Substitutions in a nanobody against a bacterial plasmid stabilization system protein

The target is a bacterial plasmid stabilization system protein.

Target sequence: MKTIFKKSFAGDLKKRKNDSDFTQRVKEVIQEVEKAENILDITDLKKLTNENIYYRIRTGNFRIGIKIVSVESETAVVFVRALHRKDIYRKFP

Starting nanobody, numbered sequentially along the chain: QVQLQESGGGLVQPGGSLRLSCAASGFKSDDLVFRWYRQAPGEEREFVAFIFSLLDFTNYADSVKGRFTISRDNGKNTLYLQMNSLKPEDTAVYFCVAQRLDSPPSWGQGTQVTVSS

Structure prediction before any mutation:
């Protein structure tokens, strides 16, 4: 699937750039999303709301907050946040 | 809008090497994602390689892993794809793709790579 990266997501990655476990897990999530043909094929995906099609992807102690959009009639995954599980519900969506 | 121009394509024998270049303009940030895609005649576009400079993060399609290397020149807005141990199956038009944060990707025009005896 096509992917878009928000500035908020980039900021989250910068804050943890020296955490090798976080960095490796985020790389693996990005790989899985880019290879997937359908959002329902993503491992550990959970829908958070119905308003803007917000989901989170679980990976270890981290959560990747995503949004699903249509861009030029194609589905795209927007990476919005990459947070510790204790922070995701307060800061995402 | 990001503008992209690929170069370095051509004809090469199996087992040979090529280095593709992509000159990027119309942007000013290290907050870019770059990709290479390829398309063989009658096929869909196929992901080849990905670089997210922010994390020094690279990723490759399984079919090219260990043979291809994506990189970016820190002093220039130029993306590279070093292609080693080329196979006939690597024959395609190769597209450079750049994506600013919060934006859809921009595509280059493509450069032809042909691997044939």
């Amino acid at each position: 699937m096509k992917t878009i990266f928000k500035k908020s997501f980039a900021g989250d990655l910068k804050k943890r750039k020296n955490d090798s476990d976080f960095t490796q897990r985020v790389k693996e999530v990005i790989q899985e999303v880019e290879k997937a043909e359908n959002i329902l094929d993503i491992t550990d995906l959970k829908k958070l709301t119905n308003e803007n099609i917000y989901y989170r992807i679980r990976t270890g102690n981290f959560r990747i907050g995503i949004k699903i959009v249509s861009v030029e009639s194609e589905t795209a995954v927007v990476f919005v946040r990459a947070l510790h599980r204790k922070d995701i519900y307060r800061k995402f969506p | 809008q990001v503008q992209l121009q690929e170069s370095g394509g051509g004809l090469v024998q199996p087992g040979g090497s090529l280095r593709l270049s992509c000159a990027a303009s119309g942007f000013k940030s290290d907050d870019l994602v770059f990709r290479w895609y390829r398309q063989a005649p009658g096929e869909e576009r196929e992901f080849v390689a990905f670089i997210f400079s922010l994390l020094d993060f690279t990723n490759y399609a399984d079919s090219v892993k260990g043979r291809f290397t994506i990189s970016r020149d820190n002093g220039k807005n130029t993306l590279y794809l070093q292609m080693n141990s080329l196979k006939p199956e690597d024959t395609a038009v190769y597209f450079c793709v750049a994506q600013r944060l919060d934006s859809p990707p921009s595509w280059g025009q493509g450069t032809q790579v042909t691997v044939s005896s």

All structures and binding effects described here are predicted by computation, and none is measured experimentally.

The first step changes two residues in the nanobody's CDR2, Phe50 to Tyr and Leu54 to Met. Phe50 rests against target Ile30, and Leu54 against target Ala10 and Lys14. The modelled interface is essentially unchanged, so the starting design remains the template, the best design so far. Tyr50 keeps its contact and Met54 only grazes Ala10, a loss possibly offset by new contacts from binder Phe57 and Asn59.

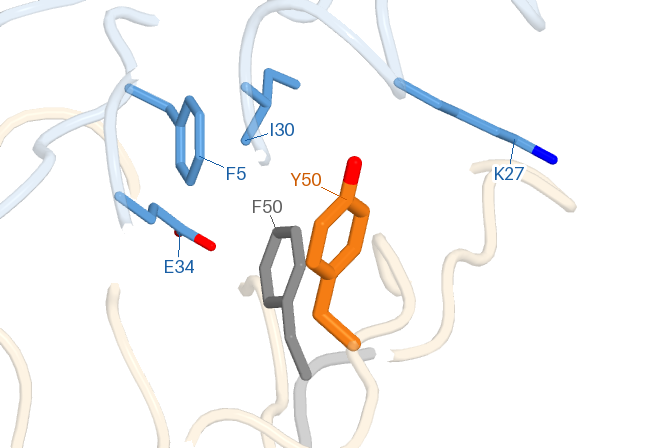
Phe50 to Tyr near target Phe5, Lys27, Ile30 and Glu34, with the old side chain gray, the new one orange and target residues blue. Each close-up shows one of several predicted models, with close polar atoms joined by dashes; the description keeps to bonds found in a majority of the models.

The next step is Leu55 to Ile, at a CDR2 position touching target Leu13 and Lys17. It is computed to be neutral and is not kept. Ile55 reaches only Leu13, and binder Phe50 leaves target Ile30, apparently at little cost in this pose.

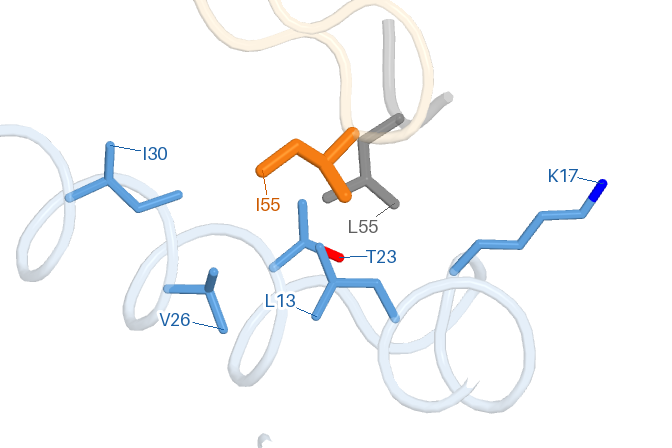
Leu55 to Ile near target Leu13, Lys17 and Val26.

In CDR3, Asp102 to Glu lengthens a residue that forms a salt bridge with target Lys6, contacts Lys7 and hydrogen-bonds to the backbone at Phe5 and Lys7. The modelled interface holds steady, and the template stands. Glu102 loses the salt bridge but keeps both hydrogen bonds, suggesting that the ion pair is dispensable.

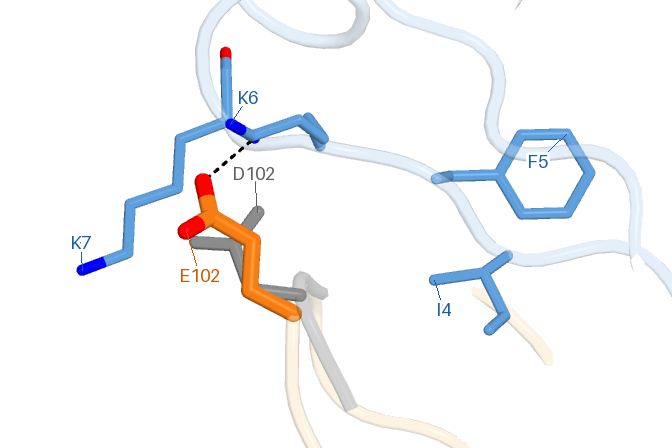
Asp102 to Glu near target Phe5, Lys6 and Lys7.

Phe50 to Trp enlarges the ring lying against target Ile30. The computed effect is negligible, and the template is unchanged. Trp50 still meets Ile30 and binder Leu55 picks up target Lys14, but the extra ring surface finds no new partner.

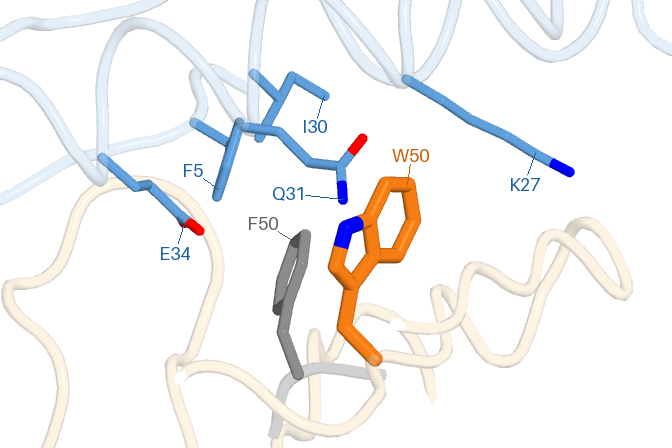
Phe50 to Trp near target Phe5, Ile30 and Glu34.

Phe57 to Ala removes a CDR2 ring that lies on the target helix at Lys27 and Ile30. The modelled interface improves greatly, and this design becomes the template. Ala57 keeps both contacts and adds Gln31. The backbone of binder Thr58 now hydrogen-bonds to Gln31, and binder Leu55 reaches target Val26, although CDR3 gives up contacts with target Thr3 and Ala10. The ring probably held CDR2 away from the helix, whereas a methyl group lets the main chain approach.

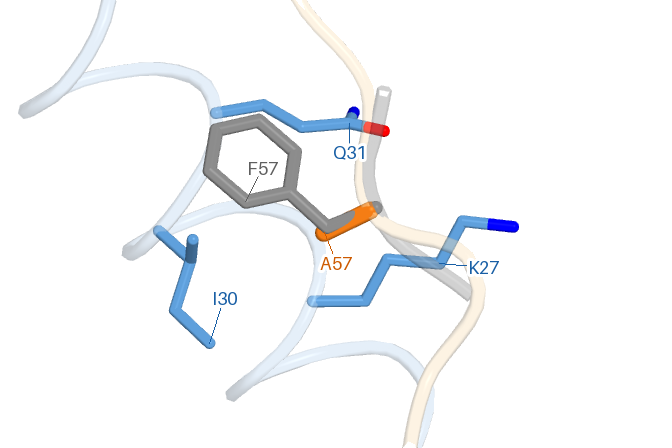
Phe57 to Ala near target Lys27, Ile30 and Gln31, with the old binder overlaid on the new pose.

Leu55 to Trp alters a side chain now nestled among target Leu13, Val26 and Lys27. This is computed to be strongly unfavorable and is discarded. The pose shifts, Trp55 touches Leu13 and Lys17, and binder Phe50 loses target Phe5 and Glu34. The indole seems too large for the space that leucine fills.

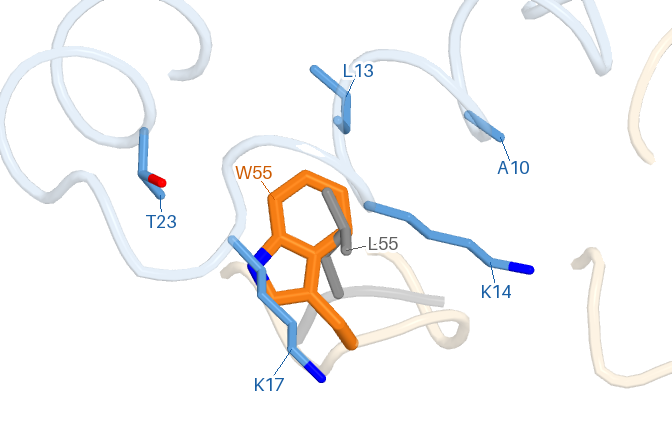
Leu55 to Trp near target Leu13, Lys14 and Lys17, with the old binder overlaid on the new pose.

Ser53 to Ile changes a CDR2 residue with no stable target contact. The modelled interface deteriorates, so serine stays. Ile53 makes no contact either, and binder Ala57 loses target Gln31. The contacts explain little here, though a β-branched side chain might alter the loop's shape.

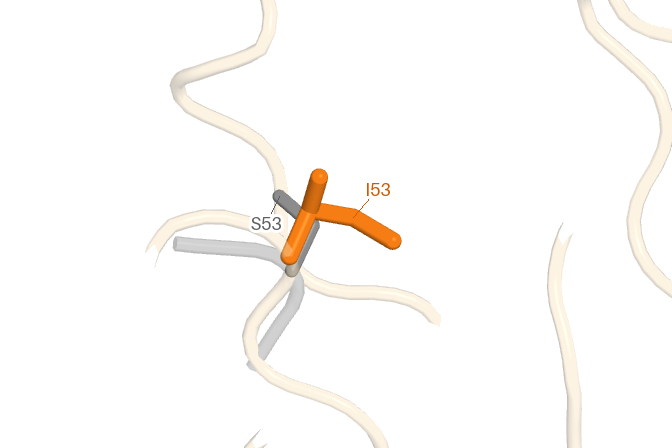
Ser53 to Ile, with no target residue near enough to show.

One step combines Arg35 to Leu in CDR1 with Leu101 to Ile and Asp102 to Arg in CDR3. Arg35 hydrogen-bonds to target Thr3 and pairs with Glu34, Leu101 lies along target Phe5, Lys6 and Lys7, and Asp102 pairs with Lys6. The combination is computed to be highly unfavorable and is dropped. No reliable pose emerges. Removing arginine's polar bonds and placing a positive charge beside two lysines are both plausible causes, but their effects cannot be separated.

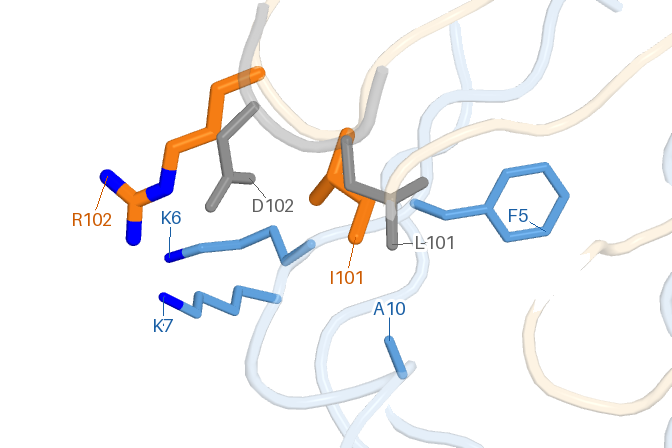
Leu101 to Ile and Asp102 to Arg near target Phe5, Lys6 and Lys7.

Arg35 to Met is next joined by Ala57 to Tyr and Asn59 to Arg. In the template, Arg35 bonds to target Thr3 and Glu34, Ala57 touches Lys27, Ile30 and Gln31, and Asn59 hydrogen-bonds to Glu34 and touches Lys35. The modelled interface deteriorates, and the template is retained. Tyr57 gains a hydrogen bond and Arg59 a salt bridge, both with Glu34, but Met35 has no lasting contact, and binder Val33 and Phe50 lose packing. The new polar bonds apparently do not make up for these losses.

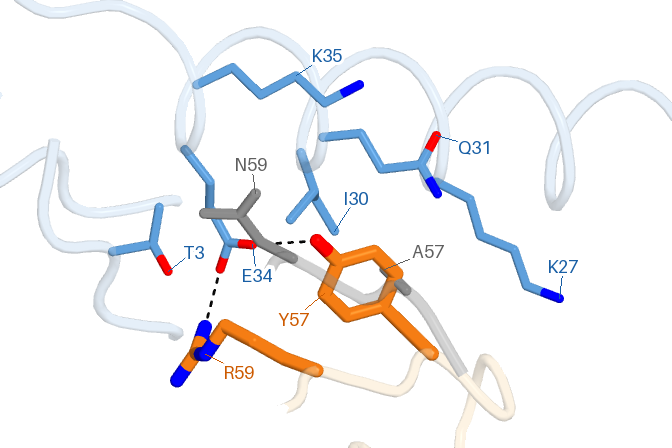
Ala57 to Tyr and Asn59 to Arg near target Ile30, Gln31 and Glu34.

The following step makes Asp31 to Glu and Val33 to Ser in CDR1, along with Asp102 to Glu. The old residues respectively pair with target Lys14, rest on Phe5, and engage Lys6 and Lys7. The set is computed to be favorable, and all three substitutions enter the template. Glu31 keeps its salt bridge while packing against Ala10 and Lys14, and binder Asp30 also pairs with Lys14. Ser33 only brushes Phe5, and Glu102 lies against Ile4 and Lys6. Better engagement of Lys14 may contribute, but no single substitution can be credited.

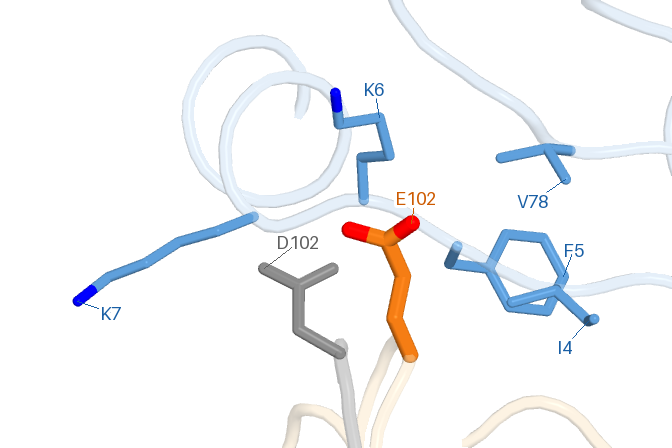
Asp102 to Glu near target Ile4, Lys6 and Lys7.

Phe50 to Tyr is now tested alone, with the ring set among target Phe5, Ile30 and Glu34. The modelled interface deteriorates sharply, and phenylalanine stays. Tyr50 retains only a marginal contact with Ile30, and binder Asp30, Glu31 and Arg35 each lose a contact. Tyrosine was tolerated in the first step, so the more enclosed site in this template probably lacks room for the hydroxyl.

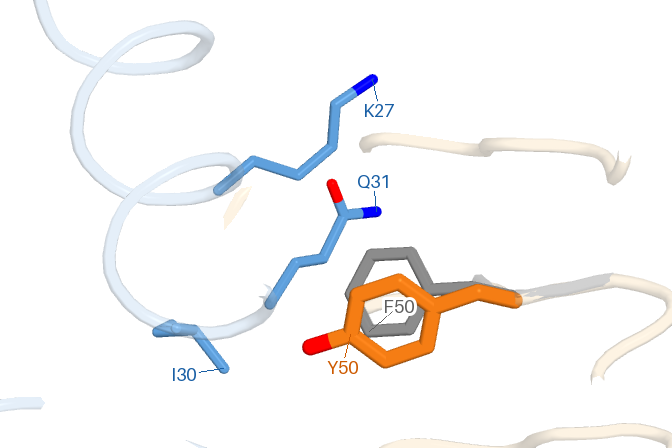
Phe50 to Tyr near target Lys27, Ile30 and Gln31, with the old binder overlaid on the new pose.

Phe50 to Trp, Phe52 to Tyr and Leu55 to Gly together alter the hydrophobic face of CDR2. Both rings contact target Phe5 and Ile30, Phe52 also meets Leu13, and Leu55 touches Leu13, Val26 and Lys27. Computed to be very unfavorable, the variant is set aside. It has no dependable pose, perhaps because two larger rings and a missing leucine spoil the fit collectively.

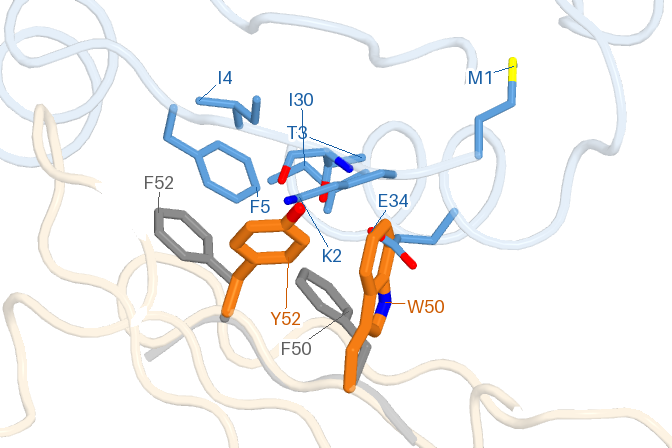
Phe50 to Trp and Phe52 to Tyr near target Phe5, Ile30 and Glu34, with the variant overlaid on the earlier pose.

Leu54 to Gly deletes a side chain touching target Ala10 and Leu13. The modelled interface is about the same, and the template keeps leucine. Gly54 makes no persistent contact, and binder Asp30 and Glu31 lose some of theirs. As with methionine earlier, position 54 appears to contribute little.

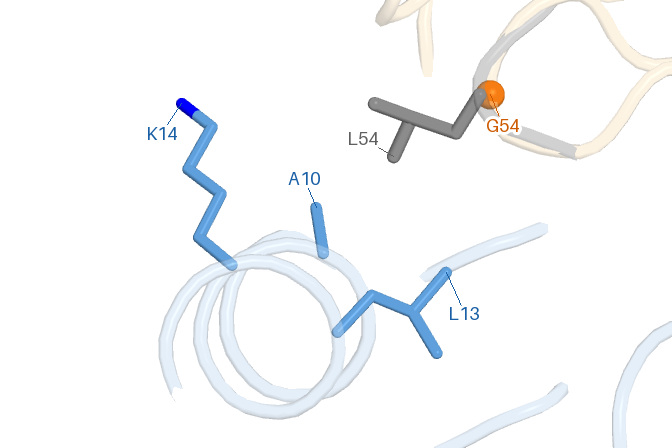
Leu54 to Gly near target Ala10, Leu13 and Lys14.

Ser29 to Ile and Leu32 to His change two CDR1 residues that have no regular contact with the target. The modelled interface improves, and both pass into the template. Neither new residue engages the target. Binder Ser33 settles onto target Phe5, while Asp30, Glu31 and Arg35 each give up a contact. These changes do not clearly explain the gain, which may reflect the loop's conformation.

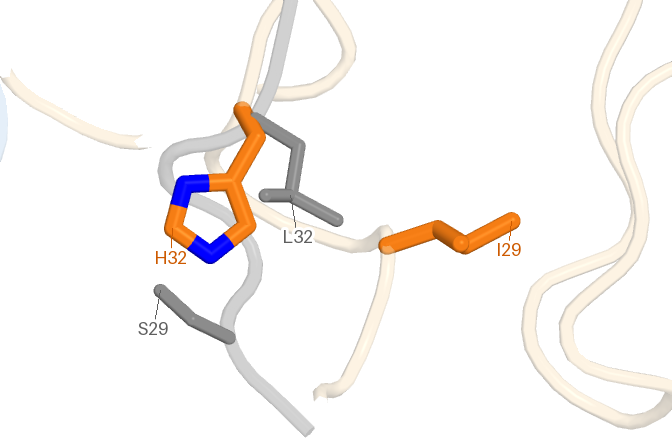
Ser29 to Ile and Leu32 to His, with the old binder overlaid on the new pose and no target residue near enough to show.

Another step pairs Arg35 to Tyr with Leu55 to Glu. Arg35 bonds to target Thr3 and Glu34, while Leu55 sits among Leu13, Thr23, Val26 and Lys27. The pair is computed to be strongly unfavorable and is not adopted. The complex cannot be modelled with confidence. The lost salt bridge, a carboxylate in a largely nonpolar site, or both could be responsible.

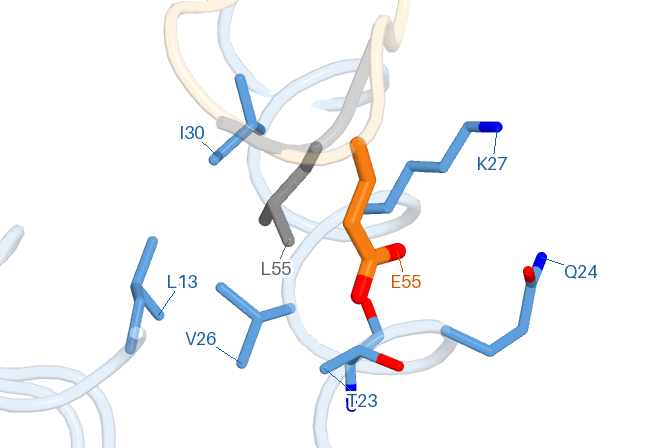
Leu55 to Glu near target Leu13, Thr23, Val26 and Lys27, with the variant overlaid on the earlier pose.

Ser33 to Thr, Leu55 to Ile and Ala57 to Leu are made together. Ser33 touches target Phe5, Leu55 occupies the site beside Leu13 and Val26, and Ala57 meets Ile30 and Gln31. The modelled interface deteriorates markedly, leaving the template in place. Thr33 keeps Phe5, Ile55 loses Val26 but gains a backbone hydrogen bond to Lys27, and Leu57 adds Lys27. Binder Thr58 no longer bonds to Gln31, and both CDR2 phenylalanines lose a contact. Renewed bulk at 57 would fit the earlier results, although this step does not isolate it.

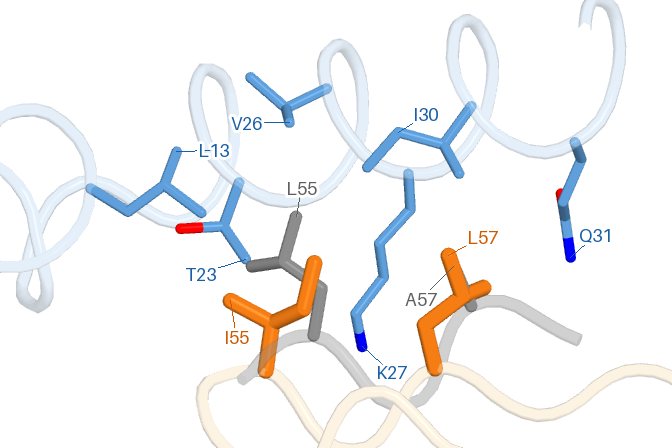
Leu55 to Ile and Ala57 to Leu near target Leu13, Val26, Lys27 and Gln31.

Arg35 to Ile and Phe52 to Glu replace the partner of target Thr3 and Glu34 and a ring surrounded by target Phe5, Phe9, Leu13 and Ile30. The result is computed to be unfavorable, and neither is kept. Ile35 scarcely reaches Glu34, Glu52 retains only Phe5 and Ile30, and binder Glu31 loses its salt bridge. Lost polar bonds and a charge in the hydrophobic patch may both contribute.

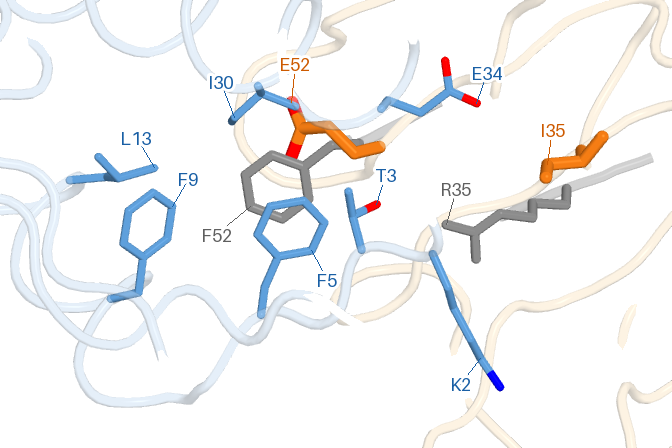
Arg35 to Ile and Phe52 to Glu near target Thr3, Phe5, Leu13, Ile30 and Glu34.

The best design overall carries Ser29 to Ile, Asp31 to Glu, Leu32 to His, Val33 to Ser, Phe57 to Ala and Asp102 to Glu. Its interface is predicted with confidence and is computed to be far more favorable than the starting one.

Final sequence: QVQLQESGGGLVQPGGSLRLSCAASGFKIDEHSFRWYRQAPGEEREFVAFIFSLLDATNYADSVKGRFTISRDNGKNTLYLQMNSLKPEDTAVYFCVAQRLESPPSWGQGTQVTVSS

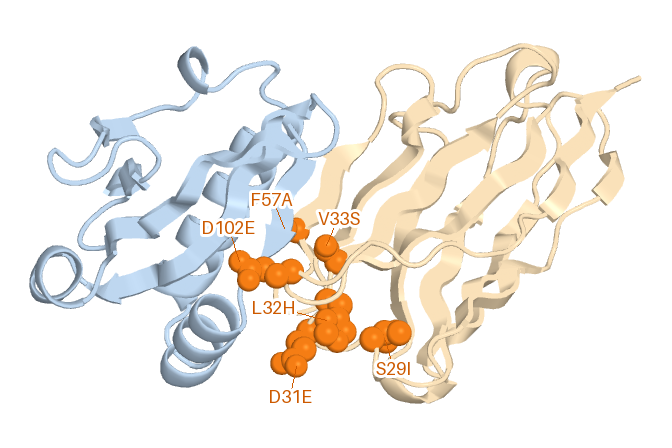
The final complex, with the target pale blue, the binder pale orange and side chains that differ from the start as orange spheres.

The predictions favor a binder that covers the target's hydrophobic patch of Phe5, Phe9, Leu13, Val26 and Ile30 with phenylalanines at 50 and 52 and leucine at 55. Position 57 is best kept small, apparently so that the backbone of binder Thr58 can reach target Gln31. Around this core, binder Arg35 bonds to target Thr3 and Glu34, Asn59 also engages Glu34, and Glu31 pairs with Lys14. Binder Leu101 and an acidic residue at 102 lie along the target segment from Phe5 to Lys7, while position 54 is tolerant.

The predictions disfavor tryptophan at 55, isoleucine at 53 and, once CDR2 fits closely, tyrosine at 50. Every variant that replaces Arg35, restores bulk at 57 or puts a charge at 52 or 55 also fares worse, although each carries other substitutions as well.